Client: The target is a YokE-like PH domain-containing protein.

Target sequence: MPVSADVRERLRSYLDPDDEIRYVFPADVLMSAKPSVFVVVSRKAITVLSTSFRSRKVPRSILTQFPRMTVLGPVDTASTPHFTAAGITYEIDEEYVAVVNAADAELTSPQDFPRDPLPNL

Starting minibinder: DPERRFPSAGAELAYLERILREAVRFLQRRGVDIDEEQALKVIRVVWLRERRDGDGFTRKAVRSLLLAYVERDDDKIPEHLQQEAIDRALRIYD

Backbone model:
Amino acid sequence: MPVSADVRERLRSYLDPDDEIRYVFPADVLMSAKPSVFVVVSRKAITVLSTSFRSRKVPRSILTQFPRMTVLGPVDTASTPHFTAAGITYEIDEEYVAVVNAADAELTSPQDFPRDPLPNL
Amino acid sequence: DPERRFPSAGAELAYLERILREAVRFLQRRGVDIDEEQALKVIRVVWLRERRDGDGFTRKAVRSLLLAYVERDDDKIPEHLQQEAIDRALRIYD
Repeated sequence: MPVSADVRERLRSYLDPDDEIRYVFPADVLMSAKPSVFVVVSRKAITVLSTSFRSRKVPRSILTQFPRMTVLGPVDTASTPHFTAAGITYEIDEEYVAVVNAADAELTSPQDFPRDPLPNL
Repeated sequence: DPERRFPSAGAELAYLERILREAVRFLQRRGVDIDEEQALKVIRVVWLRERRDGDGFTRKAVRSLLLAYVERDDDKIPEHLQQEAIDRALRIYD
């Protein structure tokens, strides 16, 4: 499910007025007592916001912020999909795997990827 | 979620691009300003990375790619069209 416009509007209030949201996905921080977060990939930055225990759709505060050029993936899908950034592991629903990979793909040109990366299907 | 198989990586990618074009064309017919070639370029790169990481061609994987596409242009796409674009494209898969 796409993150709703209501949630995106709430998240936008935590960003610079001239920033632009590119991707948003919910995640759970591994080994955390309050794991629920939104990860907001914007033109200027990657912002991680905690959410309410009572409602995972309500952002509460900025936990951390990375430069936009930070690479998040690759997402490890051998088990519950996850990625590690700055020593913190984020678990995500499989429907958001491509969202994370798309955020990273915007940082690189196609020539940075293997030209024939897939085995014969 | 059963994996769909193709005779080659090229055939798989061509089929994926056909699915994504359906979402793009649906949105364009509704007046959304979308650069089809740029959208397909990003999705090709994302798919090739996922294939390298071992994910098969499944309905869920394709849906995730469509979600990434829709989120990229969220400010331009009315919320009610976002899910419909995904659903229409997945009809090609189904």

Consultant: All structures and binding changes here are computed predictions, not measurements.

Client: Does changing the binder's glutamate 79 to glutamine improve predicted binding?

Consultant: No, it is predicted to bind far worse. Glu79, in binder helix 4, rests against target Ser4 and Ala5 and hydrogen-bonds to the latter's backbone. Glutamine keeps the shape but yields no reliable pose, suggesting that the negative charge matters. The starting design remains the incumbent.

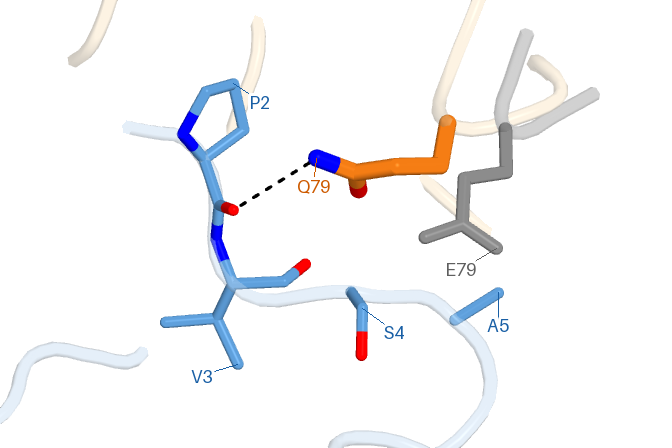
Glutamate 79 to glutamine near target Ser4 and Ala5, with the old side chain gray, the new one orange and target residues blue. Only one of the repeated predictions is pictured each time, with dashes for its possible hydrogen bonds; the text follows the consensus of the predictions, so the two can differ.

Client: How would you describe the impact of aspartate 53 to glutamine?

Consultant: Strongly positive, by prediction. Asp53, in binder helix 2, has no steady target contact, and glutamine only grazes target Pro74. Binder Val42 gains packing with target Phe113, and binder Ser64 a hydrogen bond to the backbone of target Val97, so the benefit may be indirect. This variant becomes the incumbent.

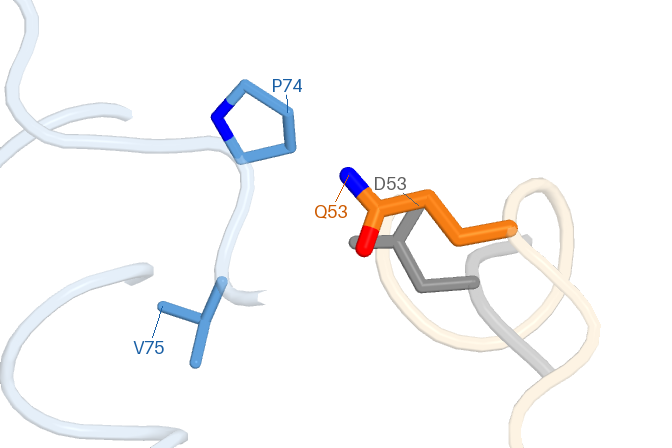
Aspartate 53 to glutamine, near target Pro74 and Val75.

Client: After serine 64 to aspartate, does predicted binding go down?

Consultant: Yes, it is expected to fall sharply. Ser64, in binder helix 3, hydrogen-bonds to the target backbone at Glu94, Glu95, Val97 and Ala98. The variant cannot be placed confidently, probably because a larger, charged group fits poorly against this acidic stretch.

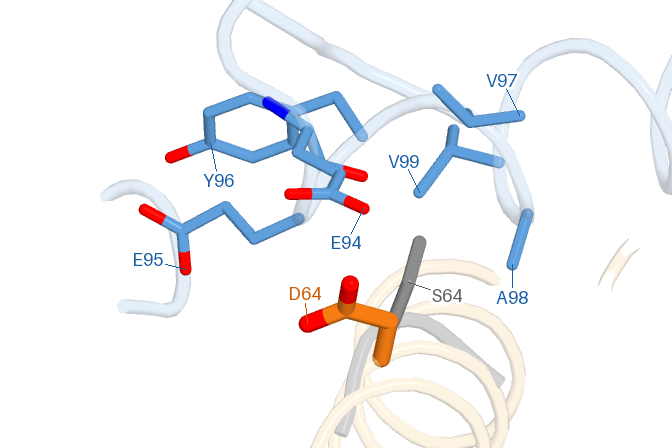
Serine 64 to aspartate, beside target Glu94 through Val99.

Client: Does arginine 72 to glycine with glutamate 79 to lysine help, or is it a liability?

Consultant: It's a major predicted liability, with no dependable pose. Glycine removes binder Arg72's salt bridge to target Glu106 and may loosen helix 3, while lysine reverses the charge beside target Ser4 and Ala5. Their effects cannot be separated here.

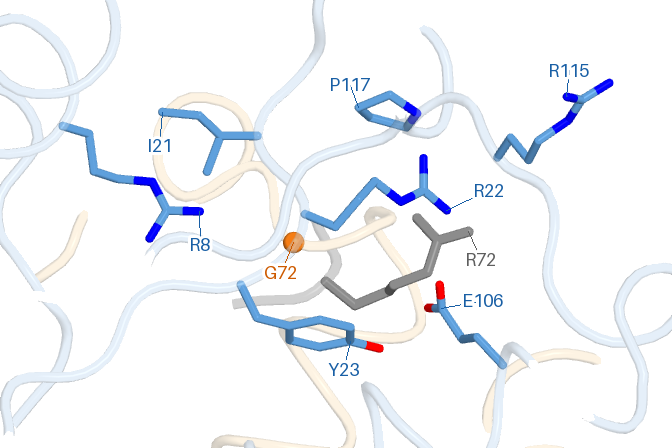
Arginine 72 to glycine, overlaid on the earlier design's pose near target Arg22, Tyr23 and Glu106.

Client: Does aspartate 74 to alanine make this a better binder in the predictions?

Consultant: Yes, a far better one is predicted. Binder Asp74, in helix 3, forms a salt bridge with target Arg8, whereas alanine simply packs there. That arginine now pairs with binder Asp75 and loses binder Glu71. Less crowding of acids, or alanine's preference for helices, may explain the gain. The new incumbent carries Gln53 and Ala74.

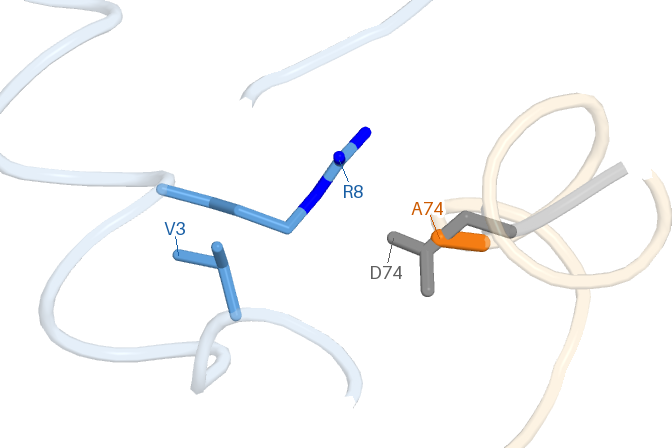
Aspartate 74 to alanine, near target Val3 and Arg8.

Client: True or false: a variant with serine 64 to phenylalanine and glutamine 82 to phenylalanine about equals the incumbent?

Consultant: False; it is predicted to bind far worse, and its placement is uncertain. A ring at binder position 64 cannot supply serine's side-chain hydrogen bonds and probably crowds the target helix. Binder Gln82 touches target Pro2 from helix 4, so its replacement could also contribute.

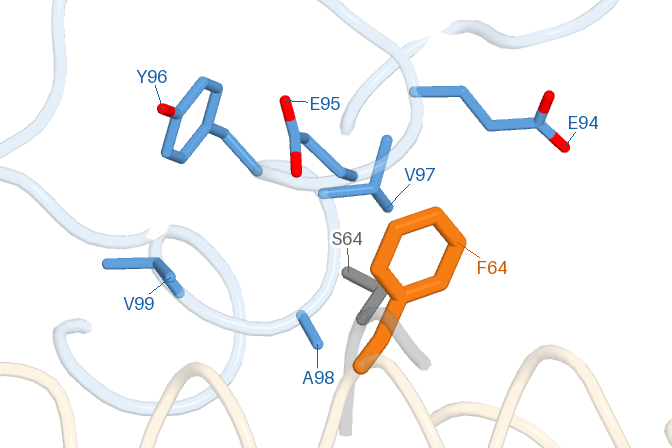
Serine 64 to phenylalanine, beside target Glu95, Val97 and Ala98.

Client: Does arginine 49 to tyrosine raise predicted binding?

Consultant: No, modelled binding stays about the same. From binder helix 2, arginine hydrogen-bonds to target Thr108 and leans on target Phe113. Tyrosine instead meets target Asn101, Asp104 and Ala105, hydrogen-bonding to the aspartate. The trade appears even, and the incumbent keeps arginine.

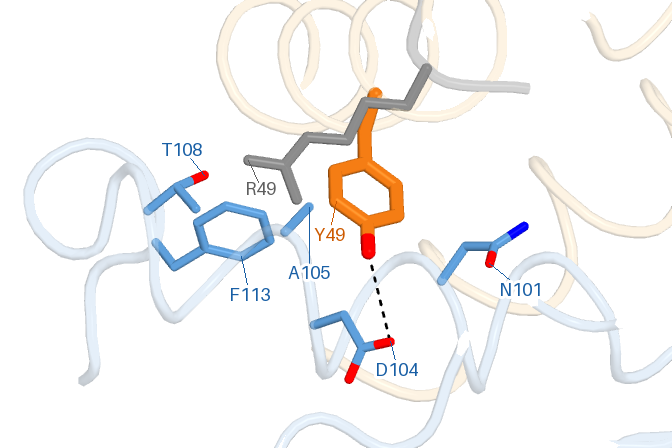
Arginine 49 to tyrosine, near target Asp104, Thr108 and Phe113.

Client: What is the impact of alanine 74 to leucine?

Consultant: Negative, the predictions say. Leucine keeps the contact with target Arg8 and adds target Pro2, so the contacts don't explain the decline. Since alanine also beats aspartate, a small side chain may suit this spot.

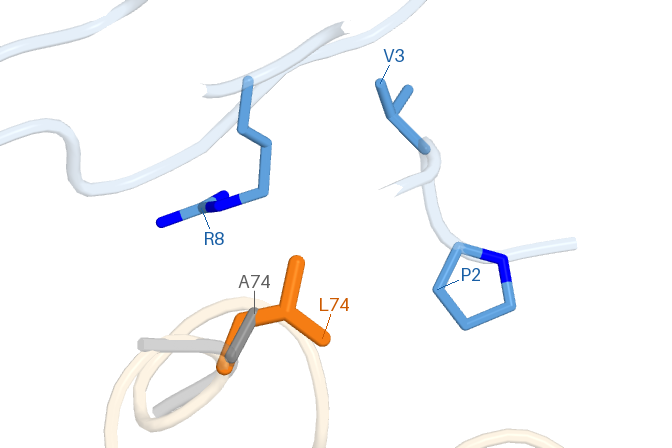
Alanine 74 to leucine, near target Pro2 and Arg8.

Client: After leucine 65 to tyrosine and leucine 67 to histidine, does predicted binding drop?

Consultant: No, it is expected to stay level. Both sit in binder helix 3. Tyrosine touches target Ala98, as leucine does. Histidine retains target Pro2, Glu95, Tyr96 and Val99, adding target Met1 and a hydrogen bond to the glutamate. Preserved packing may explain the tolerance, but neither substitution is carried forward.

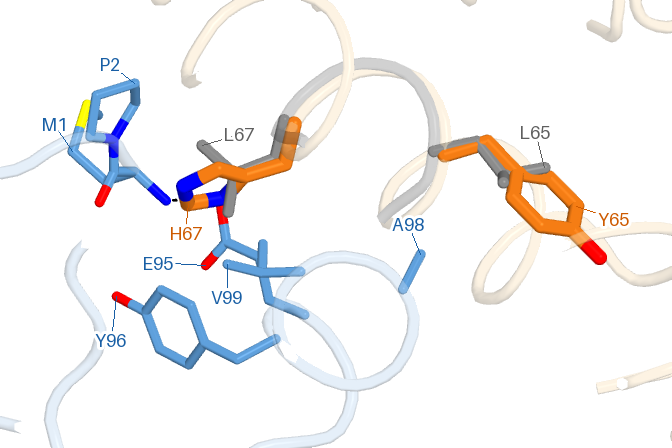
Leucine 65 to tyrosine and leucine 67 to histidine, near target Pro2, Glu95 and Ala98.

Client: Is leucine 67 to tyrosine an improvement or a liability?

Consultant: A large predicted liability. Tyrosine gains hydrogen bonds to target Glu95 and the backbone of target Met1, but gives up leucine's packing with target Tyr96 and Val99. It may be too long to settle into that hydrophobic patch.

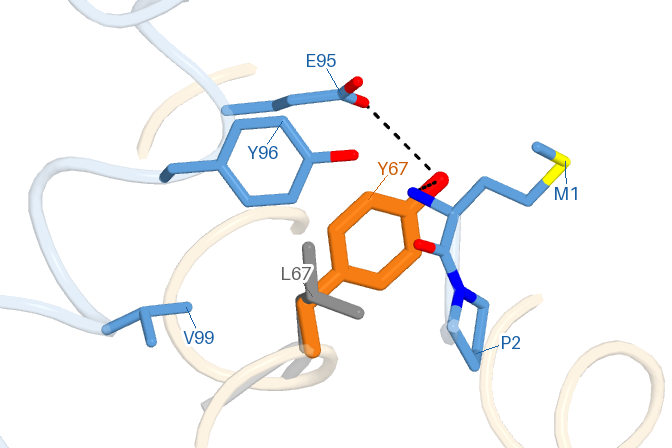
Leucine 67 to tyrosine, among target Met1, Glu95, Tyr96 and Val99.

Client: Does valine 46 to leucine make a better design?

Consultant: No, a far worse one, as computed. Valine, in binder helix 2, nestles against target Ala98, Asn101 and Ala102. Leucine keeps only the last and reaches target Phe113, suggesting that its extra length disturbs a close fit between helices.

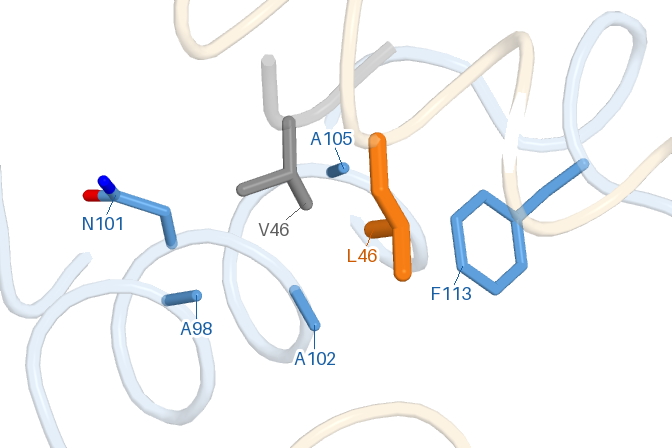
Valine 46 to leucine, near target Ala98, Asn101, Ala102 and Phe113.

Client: True or false: glutamate 71 to glutamine leaves predicted binding about equal?

Consultant: False; expected binding is far weaker. This residue in binder helix 3 still hydrogen-bonds to the backbone of target Val24 but loses target Val99. The salt bridge from binder Arg63 to target Glu95 also disappears. A charged acceptor may anchor the helix better than an amide does.

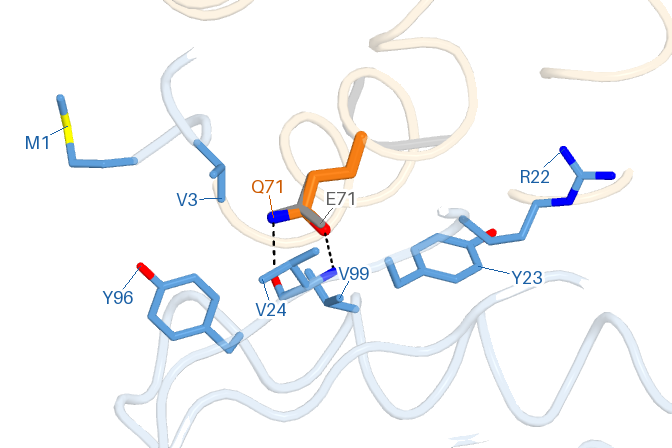
Glutamate 71 to glutamine, near target Val24 and Val99.

Client: Does proline 7 to lysine strengthen predicted binding?

Consultant: No, modelled binding weakens. Neither residue steadily touches the target from this binder loop, yet binder Arg63 loses target Glu95, and binder Gln83 loses target Met1. Proline's rigidity may support the fold, though no direct contact explains the result.

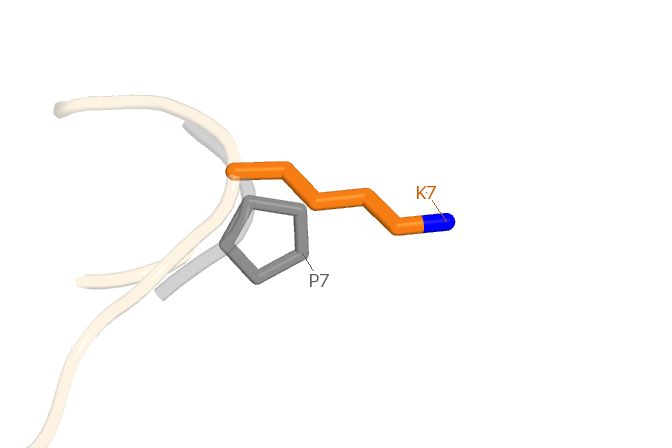
Proline 7 to lysine, with no target residue close enough to draw.

Client: How would you rate arginine 72 to valine?

Consultant: Strongly negative, by prediction. Arginine lies along target Arg22 and Tyr23 and forms a salt bridge with target Glu106, while valine reaches only the tyrosine. Length and charge pairing apparently outweigh the repulsion between the two arginines.

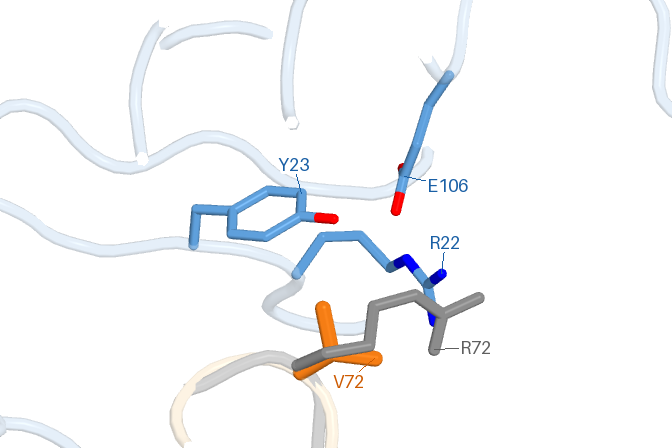
Arginine 72 to valine, beside target Arg22, Tyr23 and Glu106.

Client: With glutamate 71 to lysine, does predicted binding go down?

Consultant: Yes, a steep fall is predicted, and no trustworthy pose emerges. Lysine's side chain cannot accept a hydrogen bond from the backbone of target Val24. Together with the glutamine result, this points to a need for negative charge.

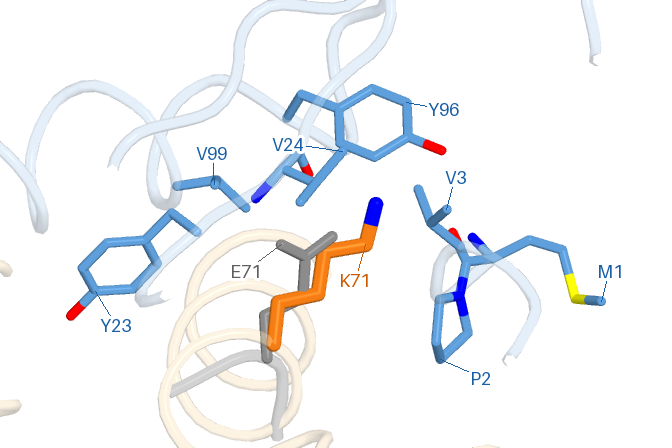
Glutamate 71 to lysine, overlaid on the earlier design's pose near target Val24 and Val99.

Client: Does glutamine 83 to alanine help or hurt?

Consultant: It hurts predicted binding. Glutamine reaches target Met1 from binder helix 4, while alanine makes no lasting contact, presumably because it is too short.

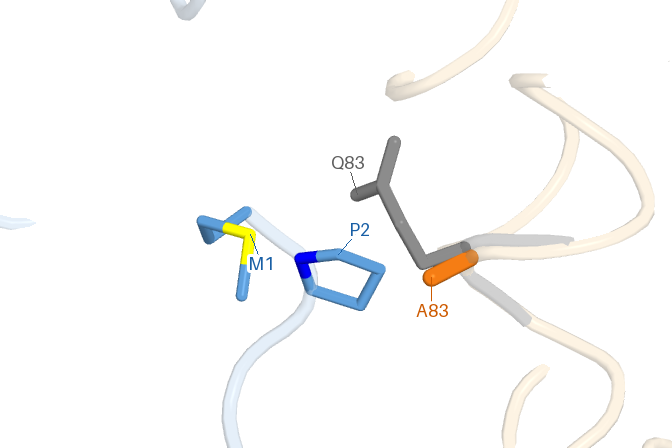
Glutamine 83 to alanine, near target Met1 and Pro2.

Client: Does valine 42 to phenylalanine with aspartate 73 to asparagine make a better design?

Consultant: Yes, it is predicted to bind better. In binder helix 2, phenylalanine keeps valine's contact with target Ala102 and trades target Glu106 for Phe113, while binder Gln38 and Lys41 engage target Asp112. In helix 3, asparagine just brushes target Pro114, where aspartate has no steady contact. Aromatic packing is a plausible cause, but neither substitution is assessed alone. Both join the incumbent.

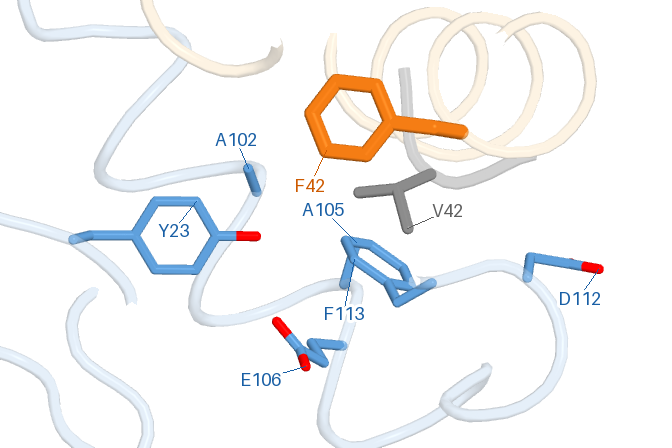
Valine 42 to phenylalanine, near target Ala102, Glu106 and Phe113.

Client: Which design ranks best overall?

Consultant: The one carrying Phe42, Gln53, Asn73 and Ala74. It has a confidently modelled interface and is predicted to bind far better than the start.

Its sequence: DPERRFPSAGAELAYLERILREAVRFLQRRGVDIDEEQALKFIRVVWLRERRQGDGFTRKAVRSLLLAYVERNADKIPEHLQQEAIDRALRIYD

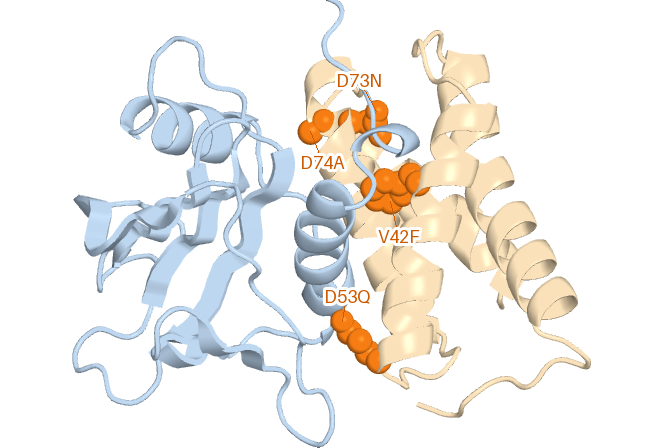
The whole final complex, with the target pale blue, the binder pale orange and side chains that differ from the start as orange spheres.

Client: What does this target want from a binder?

Consultant: The predictions favor binder helices 2 and 3 fitting closely against the target helix around Ala98 and Ala102. On the binder, that means compact Val46, small hydrogen-bonding Ser64, and leucine at 67, although histidine is tolerated alongside Tyr65. They also favor binder Glu71 and Glu79 facing target backbone, and long, positive Arg72 reaching target Glu106.

Around that core, the preferred binder residues are neutral Gln53, small Ala74, Gln83 for reach, Pro7 in the loop, and Phe42 together with Asn73. Position 49 accepts arginine or tyrosine. The predictions argue against extra bulk at 46, 64 or 74, tyrosine at 67, and removing or reversing the charges at 71, 72 and 79.